# Swapping residues in an antibody against adenovirus E1B small T-antigen

The surface this antibody Fv covers is a patch of helices and loops on the E1B protein (small T-antigen) of human mastadenovirus E, where hydrophobic side chains lie among polar and charged ones.

Target: MEIWTVLEDFHKTRQLLENASNGVSHLWRFCFGGDLAKLVYRAKQDYREQFEDILRECPSLFDALNLGHQSHFNQRISRALDFTTPGRTTAAVAFFAFIFDKWSQETHFSRDYQLDFLAVALWRTWKCQRLNAIPATCRYSR

Starting binder: VH: EVQLQQSGAELVRPGASVKLSCTASGFTLSKYIMHWVKQRPEQGLEWIGRIYSSKGLIRYAPKFQDKATITADTSSNTAYLQLSSLTSEDTAVYYCTRTADGNPTKLDYWGQGTTLTVSS VL: DIQMTQTTSSLSASLGDRVTISCRASQDIFIDVNWYQQKPDGTVKLLIYYASRLQSGVPSRFSGSGSGTDYSLTISNLEQEDIATYFCQQYYGIVYTFGGGTKVEIK

A model of the two together, with the target as the first chain:
Amino acid sequence: MEIWTVLEDFHKTRQLLENASNGVSHLWRFCFGGDLAKLVYRAKQDYREQFEDILRECPSLFDALNLGHQSHFNQRISRALDFTTPGRTTAAVAFFAFIFDKWSQETHFSRDYQLDFLAVALWRTWKCQRLNAIPATCRYSR
Amino acid sequence: EVQLQQSGAELVRPGASVKLSCTASGFTLSKYIMHWVKQRPEQGLEWIGRIYSSKGLIRYAPKFQDKATITADTSSNTAYLQLSSLTSEDTAVYYCTRTADGNPTKLDYWGQGTTLTVSS
Amino acid sequence: DIQMTQTTSSLSASLGDRVTISCRASQDIFIDVNWYQQKPDGTVKLLIYYASRLQSGVPSRFSGSGSGTDYSLTISNLEQEDIATYFCQQYYGIVYTFGGGTKVEIK
Repeated sequence: MEIWTVLEDFHKTRQLLENASNGVSHLWRFCFGGDLAKLVYRAKQDYREQFEDILRECPSLFDALNLGHQSHFNQRISRALDFTTPGRTTAAVAFFAFIFDKWSQETHFSRDYQLDFLAVALWRTWKCQRLNAIPATCRYSR
Repeated sequence: EVQLQQSGAELVRPGASVKLSCTASGFTLSKYIMHWVKQRPEQGLEWIGRIYSSKGLIRYAPKFQDKATITADTSSNTAYLQLSSLTSEDTAVYYCTRTADGNPTKLDYWGQGTTLTVSS
Repeated sequence: DIQMTQTTSSLSASLGDRVTISCRASQDIFIDVNWYQQKPDGTVKLLIYYASRLQSGVPSRFSGSGSGTDYSLTISNLEQEDIATYFCQQYYGIVYTFGGGTKVEIK
């Protein structure tokens, strides 16, 4: 299944993030996770240092996550995301899976809430960029 | 059992200030995001703001930025809403609410409400 | 701020009826919508979150749907205990906002 086709559907996007996360064992991912989840997981490991650098430059990111500020989070992250090719899209999804792994270590919020938040944010960002959306549609609300 | 006990009804004059309280039992208030909501019969529900006291994070709706001050006291497990320069527009029921366990976007527990009447 | 509009402020229905309550957002909020029930005594209860997910302990006769700007809450088989006011609420923006409420009454 092509990665862009997965991102059209919120539930498939959520499943892809979960299956690429550290919360799913290597054995389970190998047997049941699917080819895209393996690819996203590999990209998450390959770009770890670059992702760490991006988070270091956004010190208040987890405040937005912990407050449930979807629009605030998207504003802070959206300029780092590139969905123009399948490879760049895979890296973008891998970055969200990396954020999930980090956030789950630093919060008491449920795994379901964390996945829901990040999946909605990823799905929203994809829809906005695919439509060449005008900033007001995807902009941080005042 | 989780409970939010709000202070009793208040009758105050225009121009005065009032401080409403919301005391938590069954949980540690500082571990949750606490919200304040205003309700007038014909205006529905208006979100005033929230406080995440363990993180020092406070946010107000713009309409209430100069009207309301939200604080919390961890030693008494109590959140406060202070309203200043009272007018008849401030006559309402005020609710405190706590977010759901594990999800900060769901307003899961609500206090009984405090009726504020501003009258000359 | 994101405005949430419930155009129907009150509706009357018979026990057993299917009741649908509508809510419209002033901009795309994707699925960042909760639904609340306020009983006549003032008690407030969360029913639906993420537009369509049923809160634990809420009867299955309640359901939510919608995405983008248009959302709805449906009670498939109205019961006496469902007499209440129903509010939609968005949490996409920094400022949470509620719909004006829809009061459900028995004919």

Binder residues are marked HC (heavy chain) or LC (light chain), and unmarked residues are the target's. Numbering is sequential along each chain. Every structure and outcome here is computed, not measured. Each design is built from and compared with the reference, the best design so far.

## HC I33->V and LC F30->D

HC I33 in CDR-H1 touches L67, while LC F30 in CDR-L1 rests against W123 and R124. Is any binding penalty predicted for swapping in valine and aspartate, respectively?

Yes, a penalty. No reliable pose emerges, and this design alone cannot separate the two swaps.

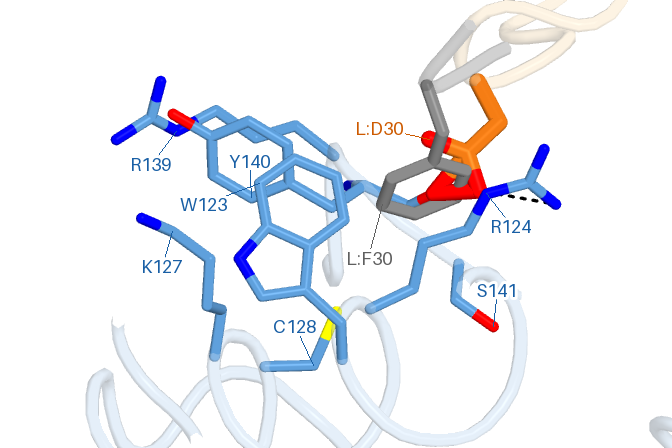
LC F30->D, with the old side chain gray, the new one orange, and target residues including W123 and R124 blue. These views use one predicted model apiece and draw its polar contacts as dashes; only those that persist from model to model count as bonds in the text.

## LC I94->V

LC I94 in CDR-L3 leans on H69. Would valine be expected to bind better or worse?

Neither; about the same, so the reference stays. Valine still reaches H69, suggesting the extra carbon is dispensable, although the LC D32 salt bridge to R124 disappears.

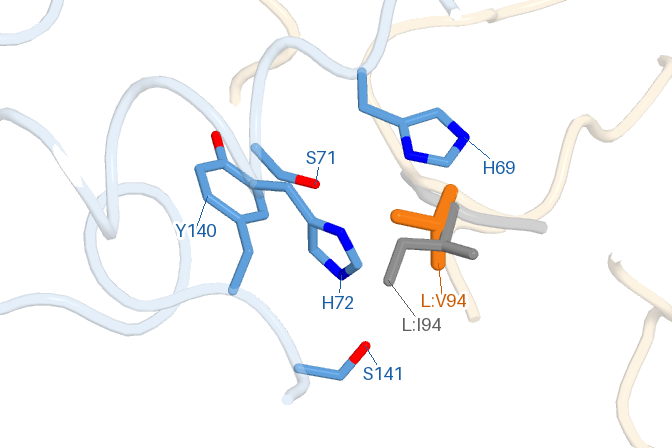
LC I94->V beside target H69, S71 and H72.

## LC F30->D

LC F30 lies against W123 and R124. What does aspartate alone do to the modelled strength of the complex?

It weakens it, leaving the pose uncertain. A small charged group probably cannot replace a ring against tryptophan and arginine.

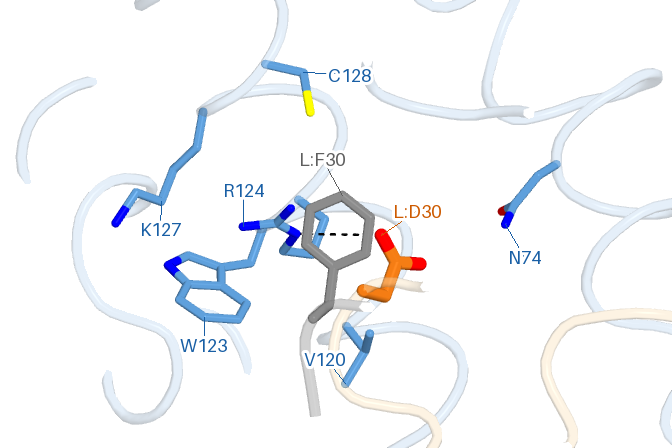
LC F30->D beside target W123, R124 and K127.

## LC F30->H and LC G93->K

LC F30 contacts W123 and R124, and LC G93 in CDR-L3 grazes S71. Are histidine and lysine predicted to be beneficial, detrimental or neutral?

Detrimental. The binder cannot be placed reliably. A more polar ring or a bulky replacement for glycine could be responsible.

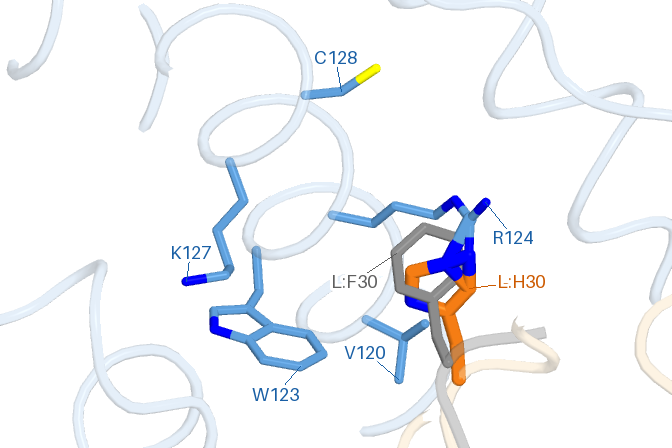
LC F30->H beside target V120, W123 and R124.

## LC Y92->R

LC Y92 in CDR-L3 nestles against Q70, S71 and R124, with backbone hydrogen bonds to S71. Is arginine expected to enhance affinity, reduce it or leave it alone?

Reduce it. There is no dependable pose to inspect, but a positive charge beside R124 may be repelled.

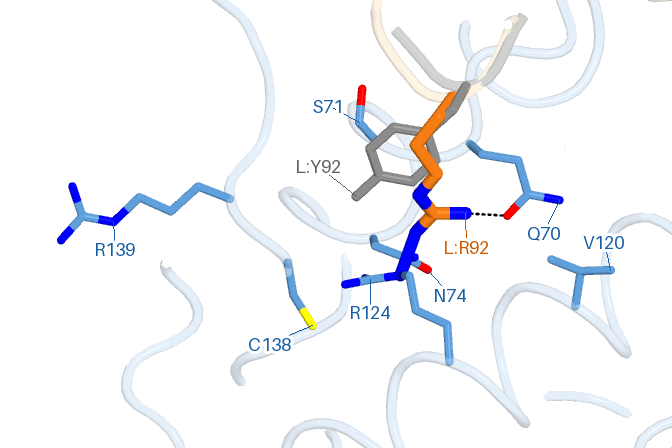
LC Y92->R beside target Q70, S71 and R124.

## LC D32->N

LC D32 in CDR-L1 forms a salt bridge with R124. Does asparagine bring any predicted binding penalty?

None; it is a large bonus, and this becomes the reference. LC N32 only brushes Q70 and V120, while LC Y92 trades packing against R124 for hydrogen bonds to N74 and R124. Partly burying the aspartate's charge may have cost more than its salt bridge repaid.

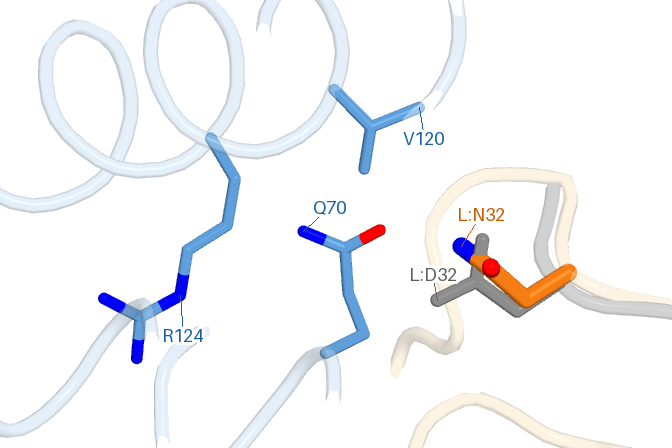
LC D32->N beside target Q70, V120 and R124.

## LC N32->D and LC G93->N

LC N32 skims Q70 and V120, and LC G93 skims S71. Would aspartate and asparagine be predicted to bind better or worse?

Far worse than the reference. LC D32 makes no salt bridge, LC N93 finds no stable contact, and LC Y92 loses its hydrogen bonds to N74 and R124. New packing by LC I31 and LC Y50 apparently cannot compensate.

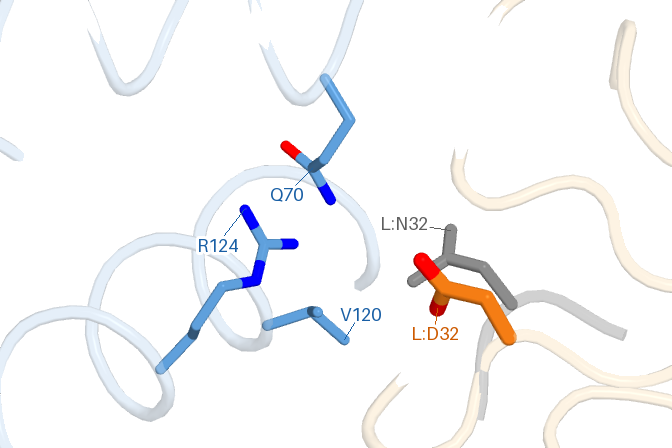
LC N32->D beside target Q70, V120 and R124.

## HC G102->S and LC Y50->H

The backbone of HC G102 in CDR-H3 hydrogen-bonds to S110, and LC Y50 in CDR-L2 touches D116. What do serine and histidine do to the computed strength of the complex?

They strengthen it, and both are carried forward. Those contacts persist, the HC D101 backbone bonds to H108, HC P104 reaches L67, and HC T105 moves from Y113 to G68. Serine may steady the loop, or histidine may suit the acidic D116.

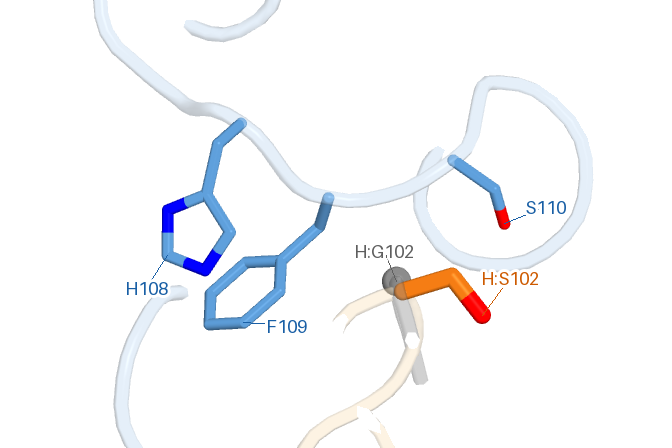
HC G102->S beside target H108, F109 and S110.

## LC F30->K

LC F30 still sits against W123 and R124. Is lysine beneficial, detrimental or neutral in the prediction?

Strongly detrimental, with no trustworthy pose. Lysine removes the flat aromatic face and probably brings positive charge near R124.

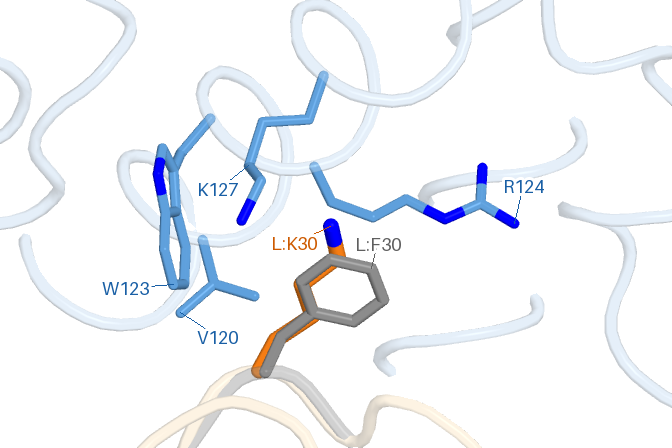
LC F30->K laid onto the earlier pose, beside target W123, R124 and K127.

## HC Y52->N and LC Y92->H

HC Y52 in CDR-H2 touches L67, while LC Y92 contacts Q70 and hydrogen-bonds to S71, N74 and R124. Would asparagine and histidine raise, lower or preserve predicted affinity?

Lower it sharply. The pose shifts: HC N52 has no lasting contact, HC I33 leaves L67, and HC R50 leaves H69. LC H92 touches Q70 and S71 without the hydrogen bonds. Either shorter side chain may lack the necessary reach.

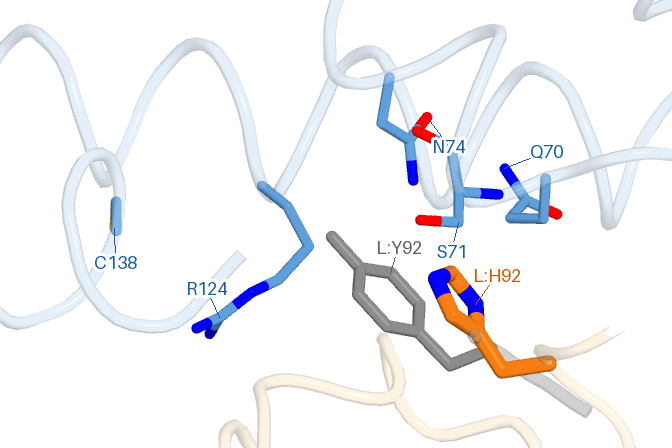
LC Y92->H beside target Q70, S71, N74 and R124.

## HC D101->F

HC D101 in CDR-H3 bonds to H108 through its backbone. Is there any modelled binding penalty from phenylalanine?

Yes, a penalty. The bond survives and the ring meets H108, but HC P104 leaves L67 and HC T105 returns from G68 to Y113. This rearrangement may outweigh the added contact.

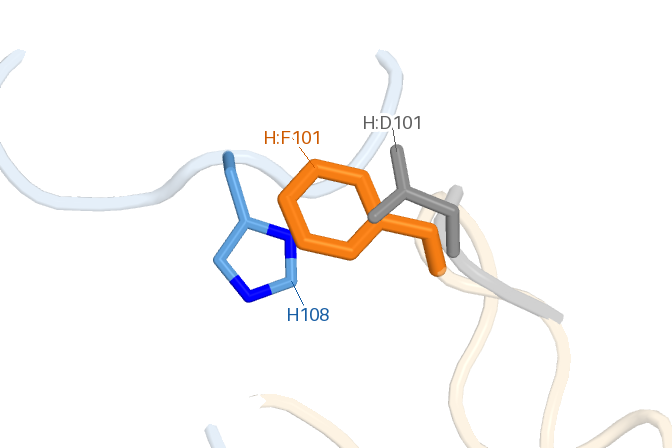
HC D101->F beside target H108.

## HC P104->W and LC Y91->K

HC P104 in CDR-H3 fits among L67, F109 and Y113, and LC Y91 in CDR-L3 grazes G68. Should we expect better or worse binding with tryptophan and lysine?

Much worse, by prediction, and the pose is unresolved. Tryptophan may overfill proline's niche, or lysine may bury a charge.

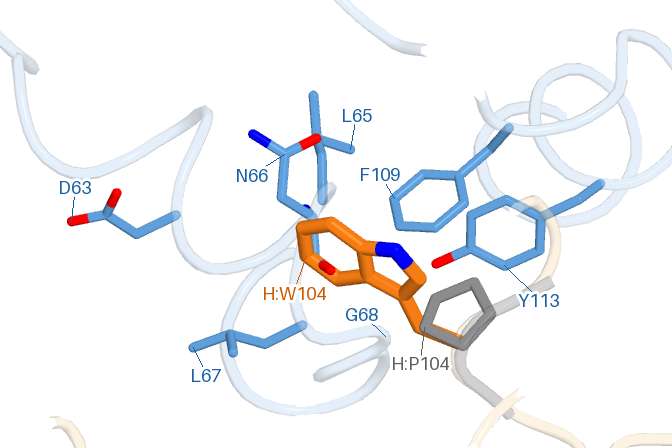
HC P104->W laid onto the earlier pose, beside target L67, F109 and Y113.

## HC D101->T

HC D101 offers H108 a backbone hydrogen bond. What does threonine do to the predicted strength of the complex?

It weakens it. HC T101 loses that bond and merely brushes H108 and F109, though HC R50 gains one to the L67 backbone. Since phenylalanine also fell short, aspartate may help shape the loop.

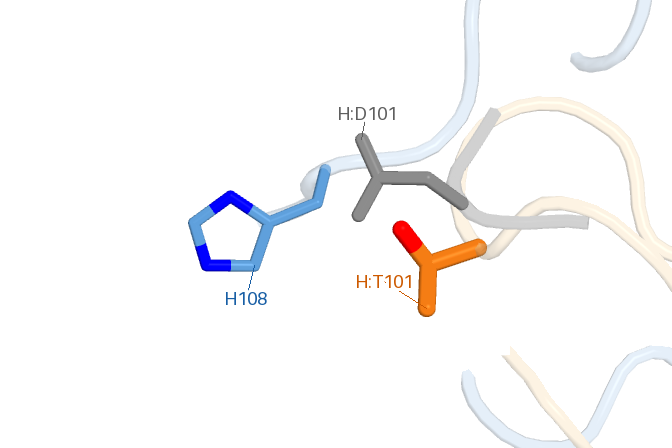
HC D101->T beside target H108.

## HC S102->G and LC N32->D

HC S102 bonds to S110, and LC N32 lightly touches Q70 and V120. Is restoring glycine and aspartate computed to be beneficial, detrimental or neutral?

Very detrimental. LC D32 keeps the light contacts, but CDR-H3 loses some bonding to S110 and its hold on H108, L67 and G68, perhaps because glycine loosens it.

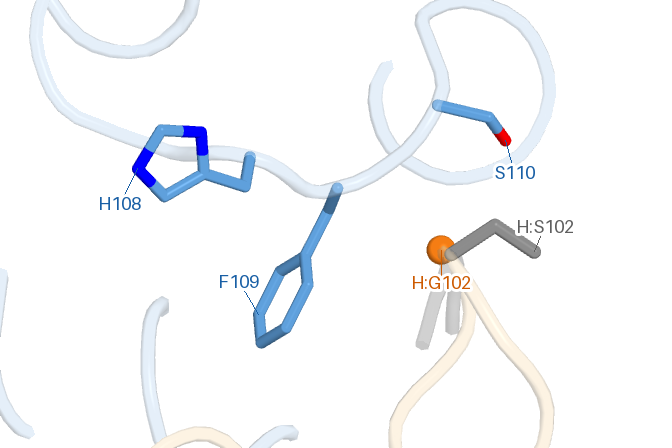
HC S102->G beside target H108, F109 and S110.

## LC F30->H

LC F30 presses against W123 and R124. Is histidine alone modelled as affinity-enhancing, affinity-reducing or affinity-neutral?

Strongly affinity-reducing, with no convincing pose. A ring seems insufficient unless it is also hydrophobic.

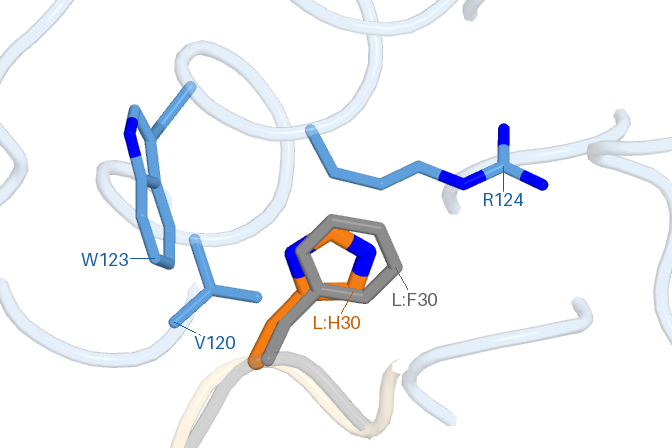
LC F30->H laid onto the earlier pose, beside target V120, W123 and R124.

## LC N32->D

LC N32 just reaches Q70 and V120. Is any binding penalty expected from aspartate alone?

Yes, a penalty. No salt bridge forms, and LC Y92 loses packing and a backbone bond with S71, again suggesting that the charge is poorly accommodated. The drop was larger with HC S102->G included, so that serine probably contributes too.

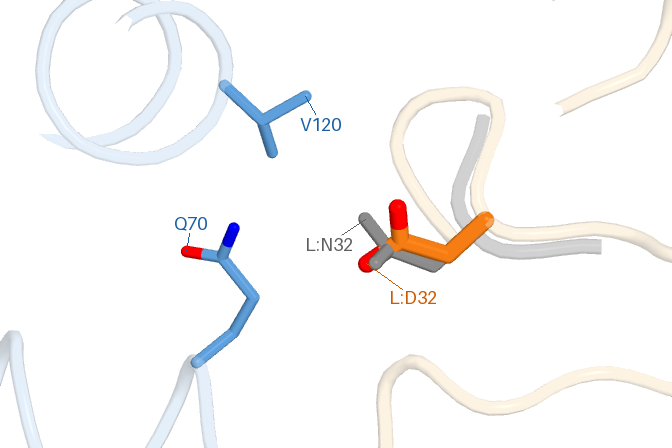
LC N32->D beside target Q70 and V120.

## LC I31->P

LC I31 in CDR-L1 touches F10 in the current reference. Would proline be predicted to bind better or worse?

Better, making this the reference. LC P31 rests on V120, HC R50 gains packing and a hydrogen bond with L67, and HC Y52 reaches N66. Some packing is lost, including LC F30 against R124. Proline may fix CDR-L1 in a shape that seats the binder well.

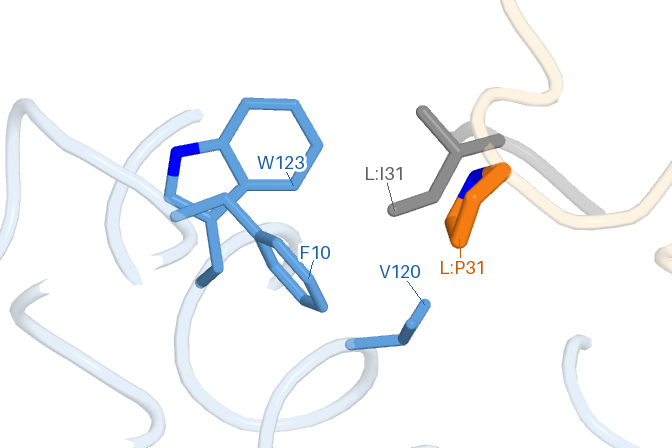
LC I31->P beside target F10, V120 and W123.

## HC G102->S with LC I31->P, LC D32->N and LC Y50->H

The best design carries these four swaps and is predicted to bind far better than the start, with a confidently modelled interface.

Final binder: VH: EVQLQQSGAELVRPGASVKLSCTASGFTLSKYIMHWVKQRPEQGLEWIGRIYSSKGLIRYAPKFQDKATITADTSSNTAYLQLSSLTSEDTAVYYCTRTADSNPTKLDYWGQGTTLTVSS VL: DIQMTQTTSSLSASLGDRVTISCRASQDIFPNVNWYQQKPDGTVKLLIYHASRLQSGVPSRFSGSGSGTDYSLTISNLEQEDIATYFCQQYYGIVYTFGGGTKVEIK

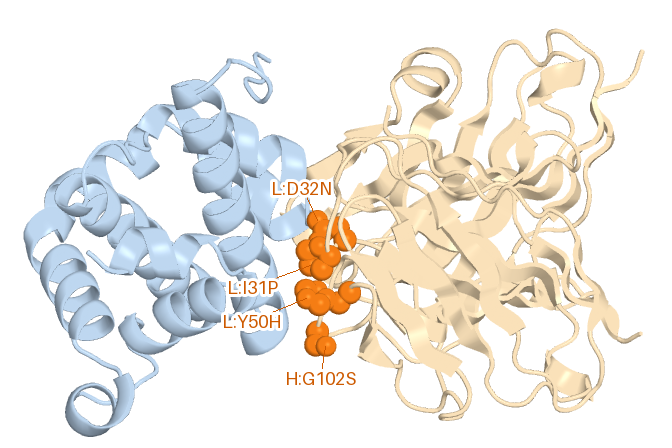
The final complex, with the target pale blue, the binder pale orange and the changed side chains as orange spheres.

## What this target wants

The predictions favor a hydrophobic ring at LC F30 against W123, a tyrosine at LC Y92 to pack and hydrogen-bond around S71 and N74, a neutral amide at LC N32, and a rigid LC P31 against V120.

In CDR-H3 they favor HC D101 and HC S102, whose backbones bond to H108 and S110, with compact HC P104 against F109 and Y113. HC I33 and HC Y52 cover L67, and LC H50 meets D116. Of these, only HC D101 was swapped alone. Salt bridges from LC D28 to R124 and K127, and from LC R53 to D116, appear in the final model but are untested.

The predictions disfavor charged or polar replacements for LC F30, arginine for LC Y92, phenylalanine or threonine for HC D101, and aspartate for LC N32, even when it can form a salt bridge.